# Substitutions in a minibinder against an actinomycete N-acetyltransferase

The binder covers a surface of an Actinomycetes N-acetyltransferase made of β-strands and their neighbouring loops, where aromatic and aliphatic side chains lie among polar groups. The 89-residue minibinder meets it with helices 1, 2 and 4. All structures and effects reported here are computed predictions, not measurements.

Target: MHVRPAVLDDAPSIATIYNAASAATPAANLVTWQESVEDRKQWLAQMEKDDYPVFVAVDDDEIVGWAAYFQFVTPAIYYGTAEDSVYIAESARGKGVGSELMATLMDHAQDNDYVQTMITYIVDTNEASIALHKKFGFVETGRMPNIHTKDGVRLGLVHLQLDFDRS

Starting design: MNSYDGIEKLMKEIYKYAKSFGSGISQESFYKLLLMTASVLKKQGLSDEEVENFFKELAELLRKLDREEFEFFLTYLSSIARRFYFEER

Structure prediction before any mutation:
Amino acid sequence: MHVRPAVLDDAPSIATIYNAASAATPAANLVTWQESVEDRKQWLAQMEKDDYPVFVAVDDDEIVGWAAYFQFVTPAIYYGTAEDSVYIAESARGKGVGSELMATLMDHAQDNDYVQTMITYIVDTNEASIALHKKFGFVETGRMPNIHTKDGVRLGLVHLQLDFDRS
Amino acid sequence: MNSYDGIEKLMKEIYKYAKSFGSGISQESFYKLLLMTASVLKKQGLSDEEVENFFKELAELLRKLDREEFEFFLTYLSSIARRFYFEER
Repeated sequence: MHVRPAVLDDAPSIATIYNAASAATPAANLVTWQESVEDRKQWLAQMEKDDYPVFVAVDDDEIVGWAAYFQFVTPAIYYGTAEDSVYIAESARGKGVGSELMATLMDHAQDNDYVQTMITYIVDTNEASIALHKKFGFVETGRMPNIHTKDGVRLGLVHLQLDFDRS
Repeated sequence: MNSYDGIEKLMKEIYKYAKSFGSGISQESFYKLLLMTASVLKKQGLSDEEVENFFKELAELLRKLDREEFEFFLTYLSSIARRFYFEER
């Protein structure tokens, strides 16, 4: 298993992993619709244009996870704040894929002087992702319990934050 | 029992419009922002119908905005939602 930058041809695998997380029980995100391959191609092109990284984890020539960070909302008020997303294929859980993706992503962010703060919102039942982020120094800064119903299940969000030491 | 079904449809429409600007914001991040906004409005005392009407009017407004105005408005919504949930007084 190794981690590399994503390319446009990775869009089908990125979409598949994202859509599987949406369909999971309990769900790993709040979205109720499917993303297309074209949606992820456009997203990858935009990430490249904005100079933000997307990494994929490859195991046995298959993509088994991806991670990215990008501008939180807009720079007009959130200058220096980025948001991360990390997704792992169910078949690849427990193999250290998340740790390798996060290490690569955080190393990239550490070298990006623009990024002062990294935040993420994680579905409250996604204990693995919460633990993974805390392992990398994120701190829980808030919760919004029961803000959404998906497939009859009440879900909330946990807000996690990492402030980079730029001294 | 599905006060957010109509809101979810509106959020999906707004997100598709945001993609036309080439925004880097993810679908999930955008949806979370709007869900947080809905939660704030309900805590302010709005009914489910009033929240749905708010998002209906918001969708109509946002379709009239250019990219800069749209991003400014998202910044405004996020600041209100975040202040409500994550800042202490």

Substitutions are in the binder, and each variant is built on and compared with the best design so far.

## 1. S39Y

S39Y leaves predicted affinity essentially unchanged. Ser39, on binder helix 2, only grazes target Ile147, whereas tyrosine lies against both Met144 and Ile147. The added contact brings no net gain, and the starting design is retained.

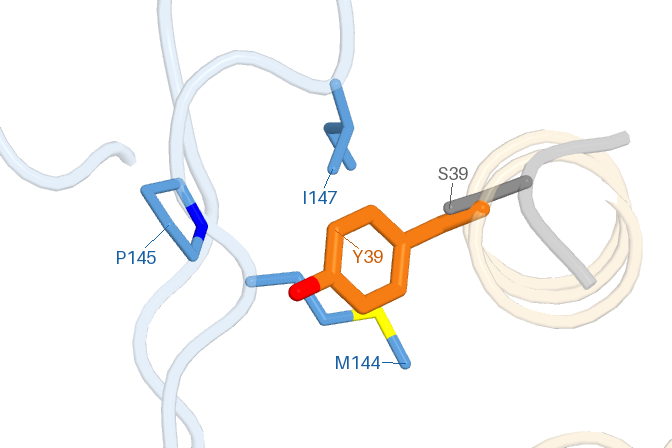
S39Y beside target Met144, Pro145 and Ile147, with the old side chain gray, the new one orange and target residues blue. These views use one predicted model apiece and draw its polar contacts as dashes; the text counts only contacts that most of the models share.

## 2. E8Q

The E8Q variant is a poorer predicted binder. Glu8, on helix 1, contacts target Thr32 and hydrogen-bonds to His148. Glutamine keeps the shape without the charge, so the carboxylate may matter, but the variant cannot be placed reliably enough to tell.

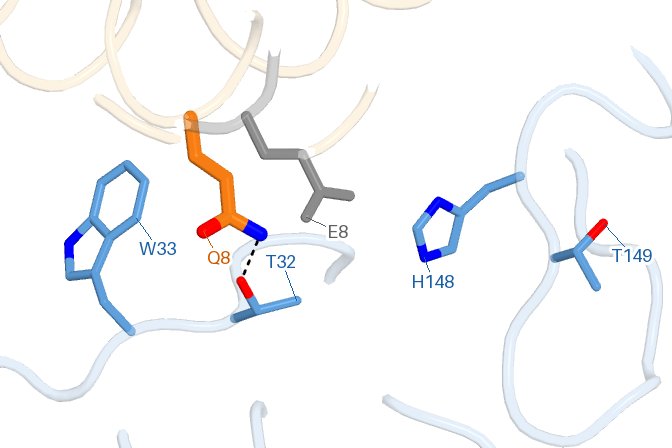
E8Q with target Thr32, Trp33, His148 and Thr149.

## 3. L35Y

L35Y is expected to reduce affinity. Leu35, on helix 2, nestles against target Leu30 and His148. The model finds no dependable binding arrangement with tyrosine, whose rigid ring may suit this spot less well than a compact aliphatic group.

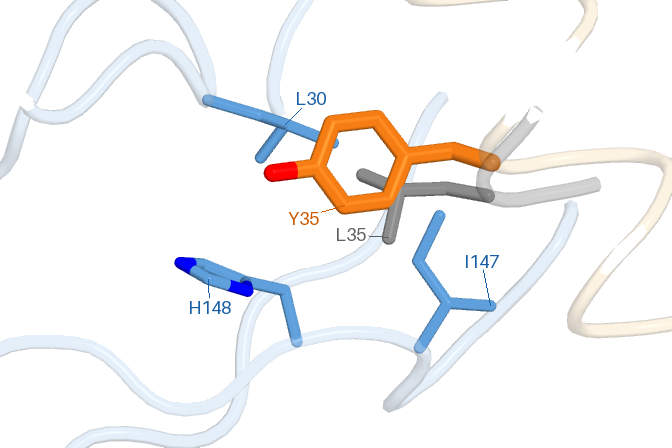
L35Y with target Leu30, Ile147 and His148.

## 4. R82K

R82K is expected to hurt binding. From helix 4, Arg82 lies against target Phe72 and Tyr78 and hydrogen-bonds to Tyr121 and His159. The lysine complex is uncertain, but lysine preserves the charge, suggesting that arginine's flat, multiply hydrogen-bonding guanidinium group is what counts.

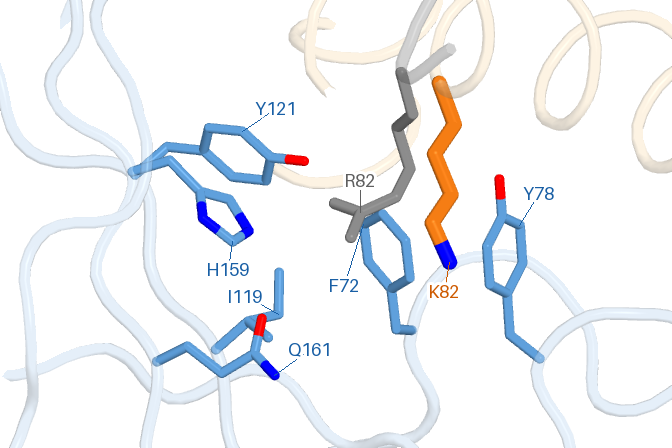
R82K with target Phe72, Tyr78, Tyr121 and His159.

## 5. Y85F

With Y85F, the design is expected to be a stronger binder. Tyr85, on helix 4, rests on target Met144, while phenylalanine also reaches Tyr121, Gly142, Arg143, Leu157 and His159. Removing the hydroxyl probably lets the ring settle into this patch without burying a polar group. Y85F is carried forward.

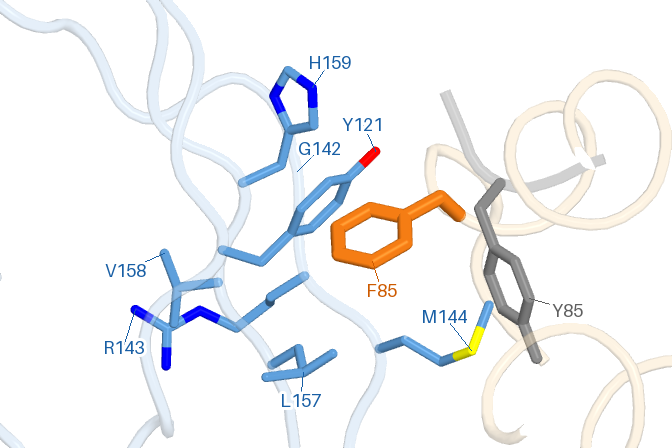
Y85F with target Tyr121, Gly142, Arg143, Met144, Leu157 and His159.

## 6. S78M

S78M is expected to enhance affinity. Ser78, on binder helix 4, hydrogen-bonds to target Tyr78, whereas methionine extends to Phe72 and Val73. Covering these nonpolar loop residues appears to outweigh the loss of that bond and of those from binder Glu28 and Ser29 to target Tyr87 and Glu83. The best design so far becomes S78M/Y85F.

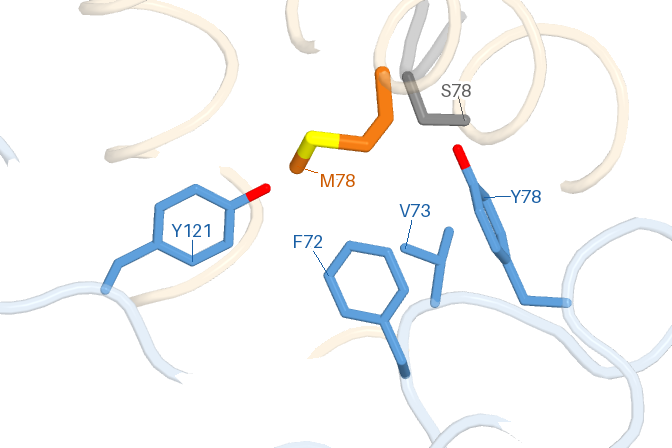
S78M with target Phe72, Val73 and Tyr78.

## 7. E28I

E28I gives a poorer predicted binder. Glu28, on helix 2, now hydrogen-bonds to target Tyr18 and contacts Val31. Isoleucine cannot form that bond and meets Val73 instead, while binder Lys32 loses its salt bridge to target Glu83. The glutamate may help hold the helix in position.

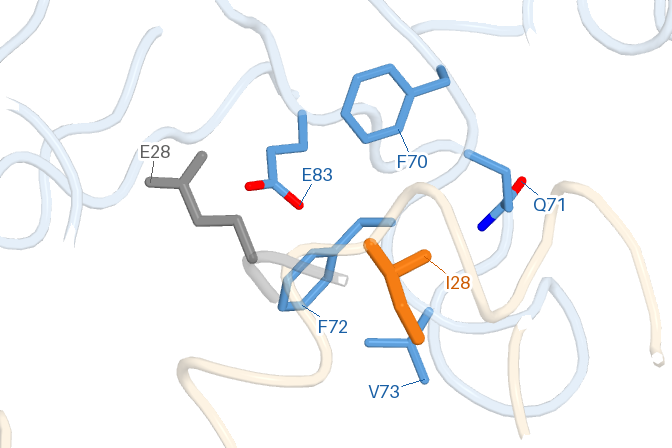
E28I with target Phe70, Phe72, Val73 and Glu83, the old binder laid onto the new pose.

## 8. E28L/S79E

The E28L/S79E variant is expected to be a much weaker binder. Leu28 only skims target Tyr18, Val31 and Tyr87, and on helix 4, Glu79 gives up the hydrogen bond from Ser79 to target Tyr78. Each substitution removes a bond to a tyrosine, but their shares of the loss cannot be separated.

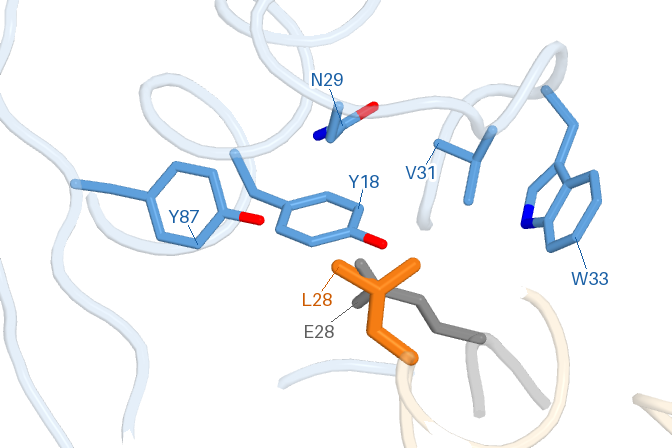
E28L with target Tyr18, Val31 and Tyr87.

## 9. R82V

R82V is expected to reduce affinity sharply. Binder Arg82 at this stage hydrogen-bonds to target Tyr78, Tyr121 and His159 and leans on Phe72. Short, nonpolar valine retains only a faint contact with Tyr121, and the loss of this network probably explains the drop.

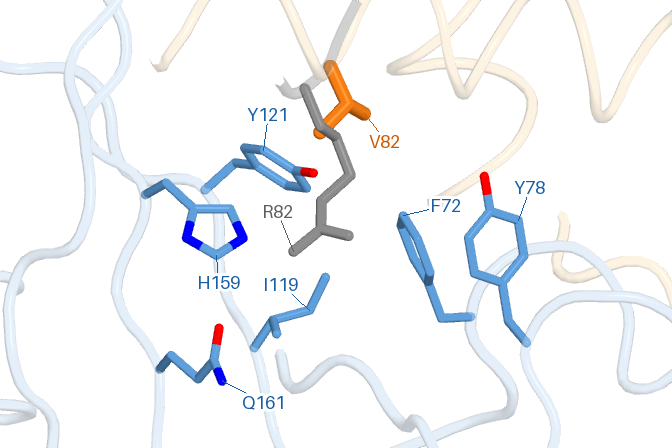
R82V with target Phe72, Tyr78, Tyr121 and His159.

## 10. F85W

F85W is expected to hurt binding. Binder Phe85 fits against the target strands and forms a backbone hydrogen bond with Arg143, but tryptophan keeps only the Met144 contact. The indole seems too large to sit in the same place.

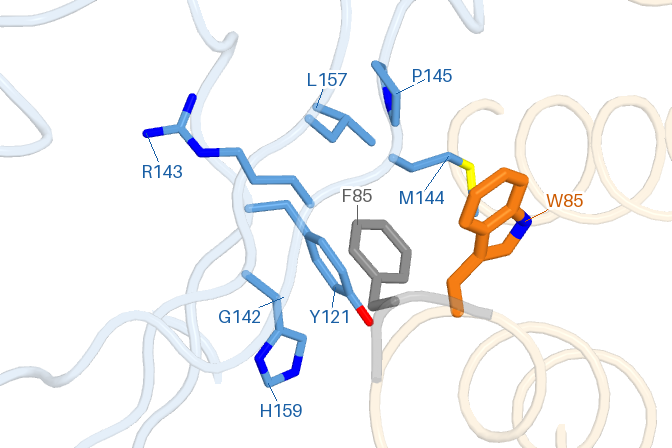
F85W with target Tyr121, Arg143, Met144, Leu157 and His159.

## 11. R82P

A far poorer predicted binder results from R82P, and its placement on the target is unresolved. Proline can reproduce none of binder Arg82's side-chain hydrogen bonds and, lacking a backbone NH, may also distort helix 4.

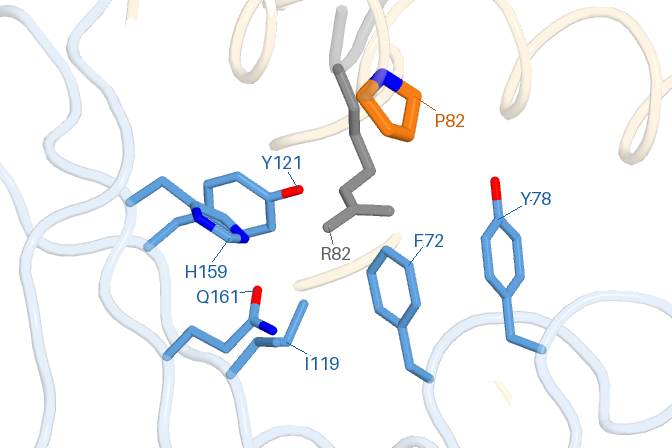
R82P with target Phe72, Tyr78, Tyr121 and His159.

## 12. L35W

The L35W variant is expected to be a weaker binder. Tryptophan keeps the contacts of binder Leu35 with target Leu30 and His148 but loses Ile147, and binder Glu28 no longer bonds to target Tyr18. As with tyrosine, a bulky ring may fit poorly here.

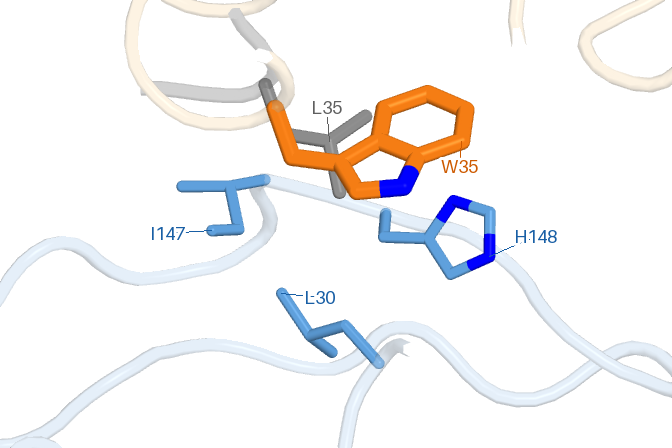
L35W with target Leu30, Ile147 and His148.

## 13. F85Y

Restoring tyrosine through F85Y is expected to reduce affinity. The binder's ring again rests only on target Met144, and the backbone bond to Arg143 disappears. This mirrors variant 5 and supports the inference that the site disfavors a hydroxyl.

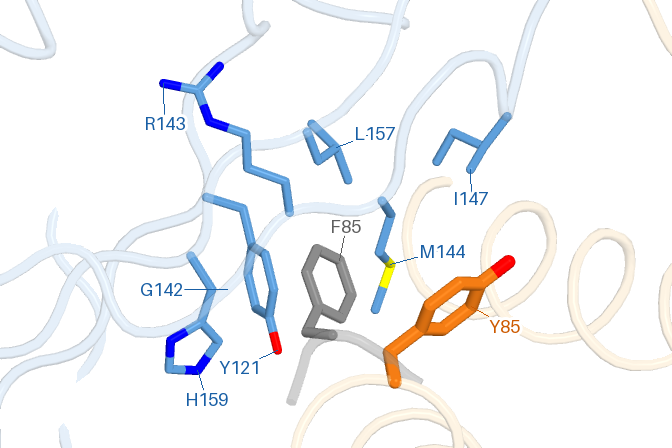
F85Y with target Tyr121, Arg143, Met144, Leu157 and His159.

## 14. K32R

K32R is expected to help binding. On helix 2, both lysine and arginine form a salt bridge with target Glu83 and lie along Tyr121 and Leu157, so the contacts do not explain the gain. The guanidinium group may engage the same partners with better geometry. The best design so far is now K32R/S78M/Y85F.

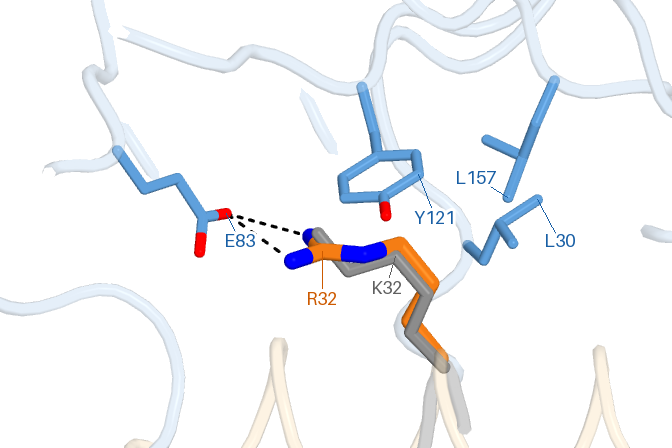
K32R with target Glu83, Tyr121 and Leu157.

## 15. E28M

E28M makes a poorer predicted binder. Methionine touches target Tyr18 and Tyr87 but loses binder Glu28's hydrogen bond to Tyr18 and its Val31 contact. Like variant 7, this suggests that nonpolar contact does not replace the carboxylate.

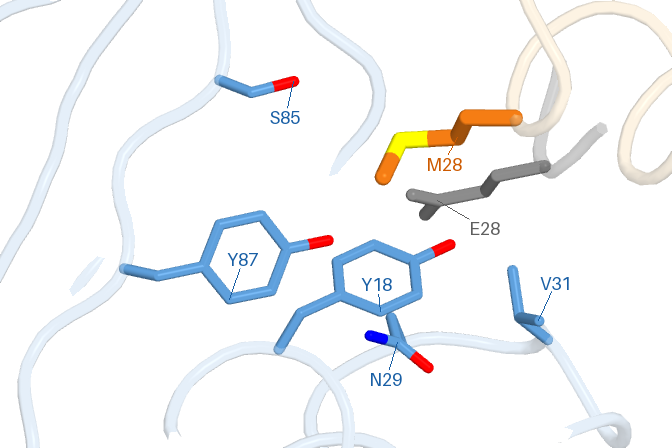
E28M with target Tyr18, Val31 and Tyr87.

## 16. S29Y

With S29Y, the design is expected to be a weaker binder. Ser29, on helix 2, only brushes target Phe70 and Glu83. Tyrosine reaches Val73, but binder Met78 loses its own contact with that residue, so the ring may displace a more useful interaction.

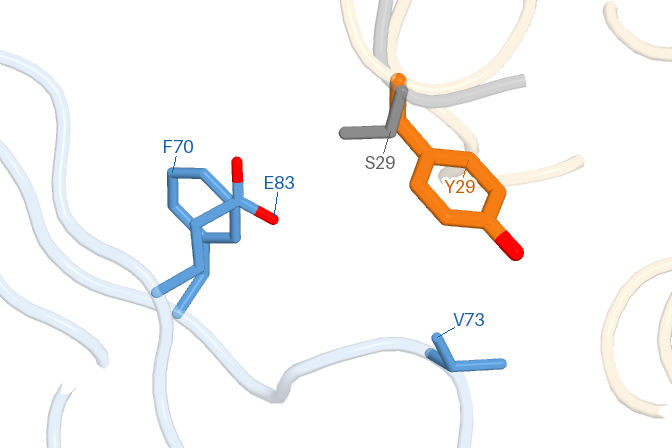
S29Y with target Phe70, Val73 and Glu83.

## 17. S39Y/F72M

Together, S39Y/F72M are expected to enhance affinity. Binder Tyr39 covers target Met144, Pro145 and Ile147, where serine makes little contact. On helix 4, binder Phe72 has no consistent target partner, and methionine just reaches target Ala76 and Ile77. S39Y alone is neutral in the starting design and F72M is untested alone, so neither can be singled out. Both are kept.

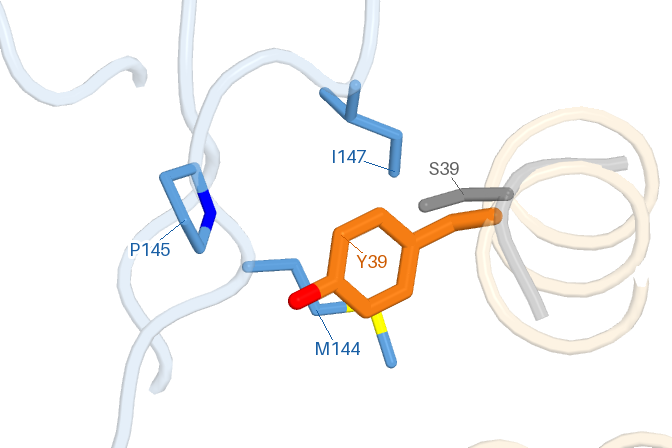
S39Y with target Met144, Pro145 and Ile147.

## The final design and what the target favors

The best design overall carries K32R/S39Y/F72M/S78M/Y85F. It is a far better predicted binder than the starting design, and its interface is modelled with confidence.

Final design: MNSYDGIEKLMKEIYKYAKSFGSGISQESFYRLLLMTAYVLKKQGLSDEEVENFFKELAELLRKLDREEFEMFLTYLMSIARRFFFEER

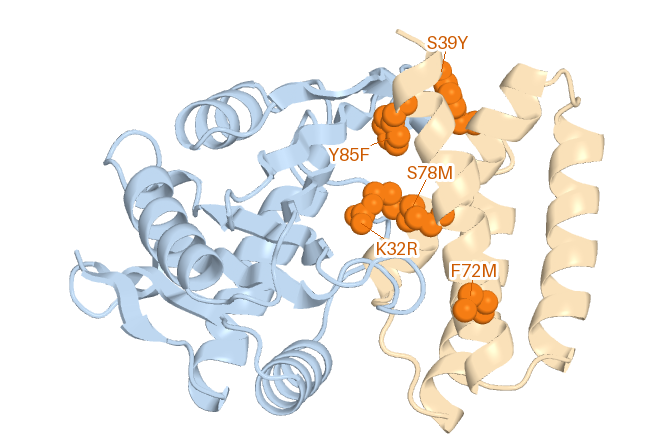
The final complex, with the target pale blue, the binder pale orange and side chains that differ from the start as orange spheres.

On binder helix 4, the predictions favor phenylalanine at position 85 against the target patch around Tyr121, Met144, Leu157 and His159. They favor arginine at 82, hydrogen-bonded to target Tyr78 and His159, and nonpolar methionine at 78 over target Phe72 and Val73.

On helix 2, they favor arginine at 32 opposite target Glu83, glutamate at 28 for Tyr18, leucine at 35 between Leu30, Ile147 and His148, and small serine at 29. Glutamate is preferred to glutamine at position 8 on helix 1, near target Thr32. Binder Tyr39 and Met72 are supported only as a pair.

The predictions argue against nonpolar side chains at binder position 28, bulky aromatics at 29 and 35, and a hydroxyl or larger ring at 85. Position 82 tolerates none of the replacements tried, with valine and proline expected to hurt most.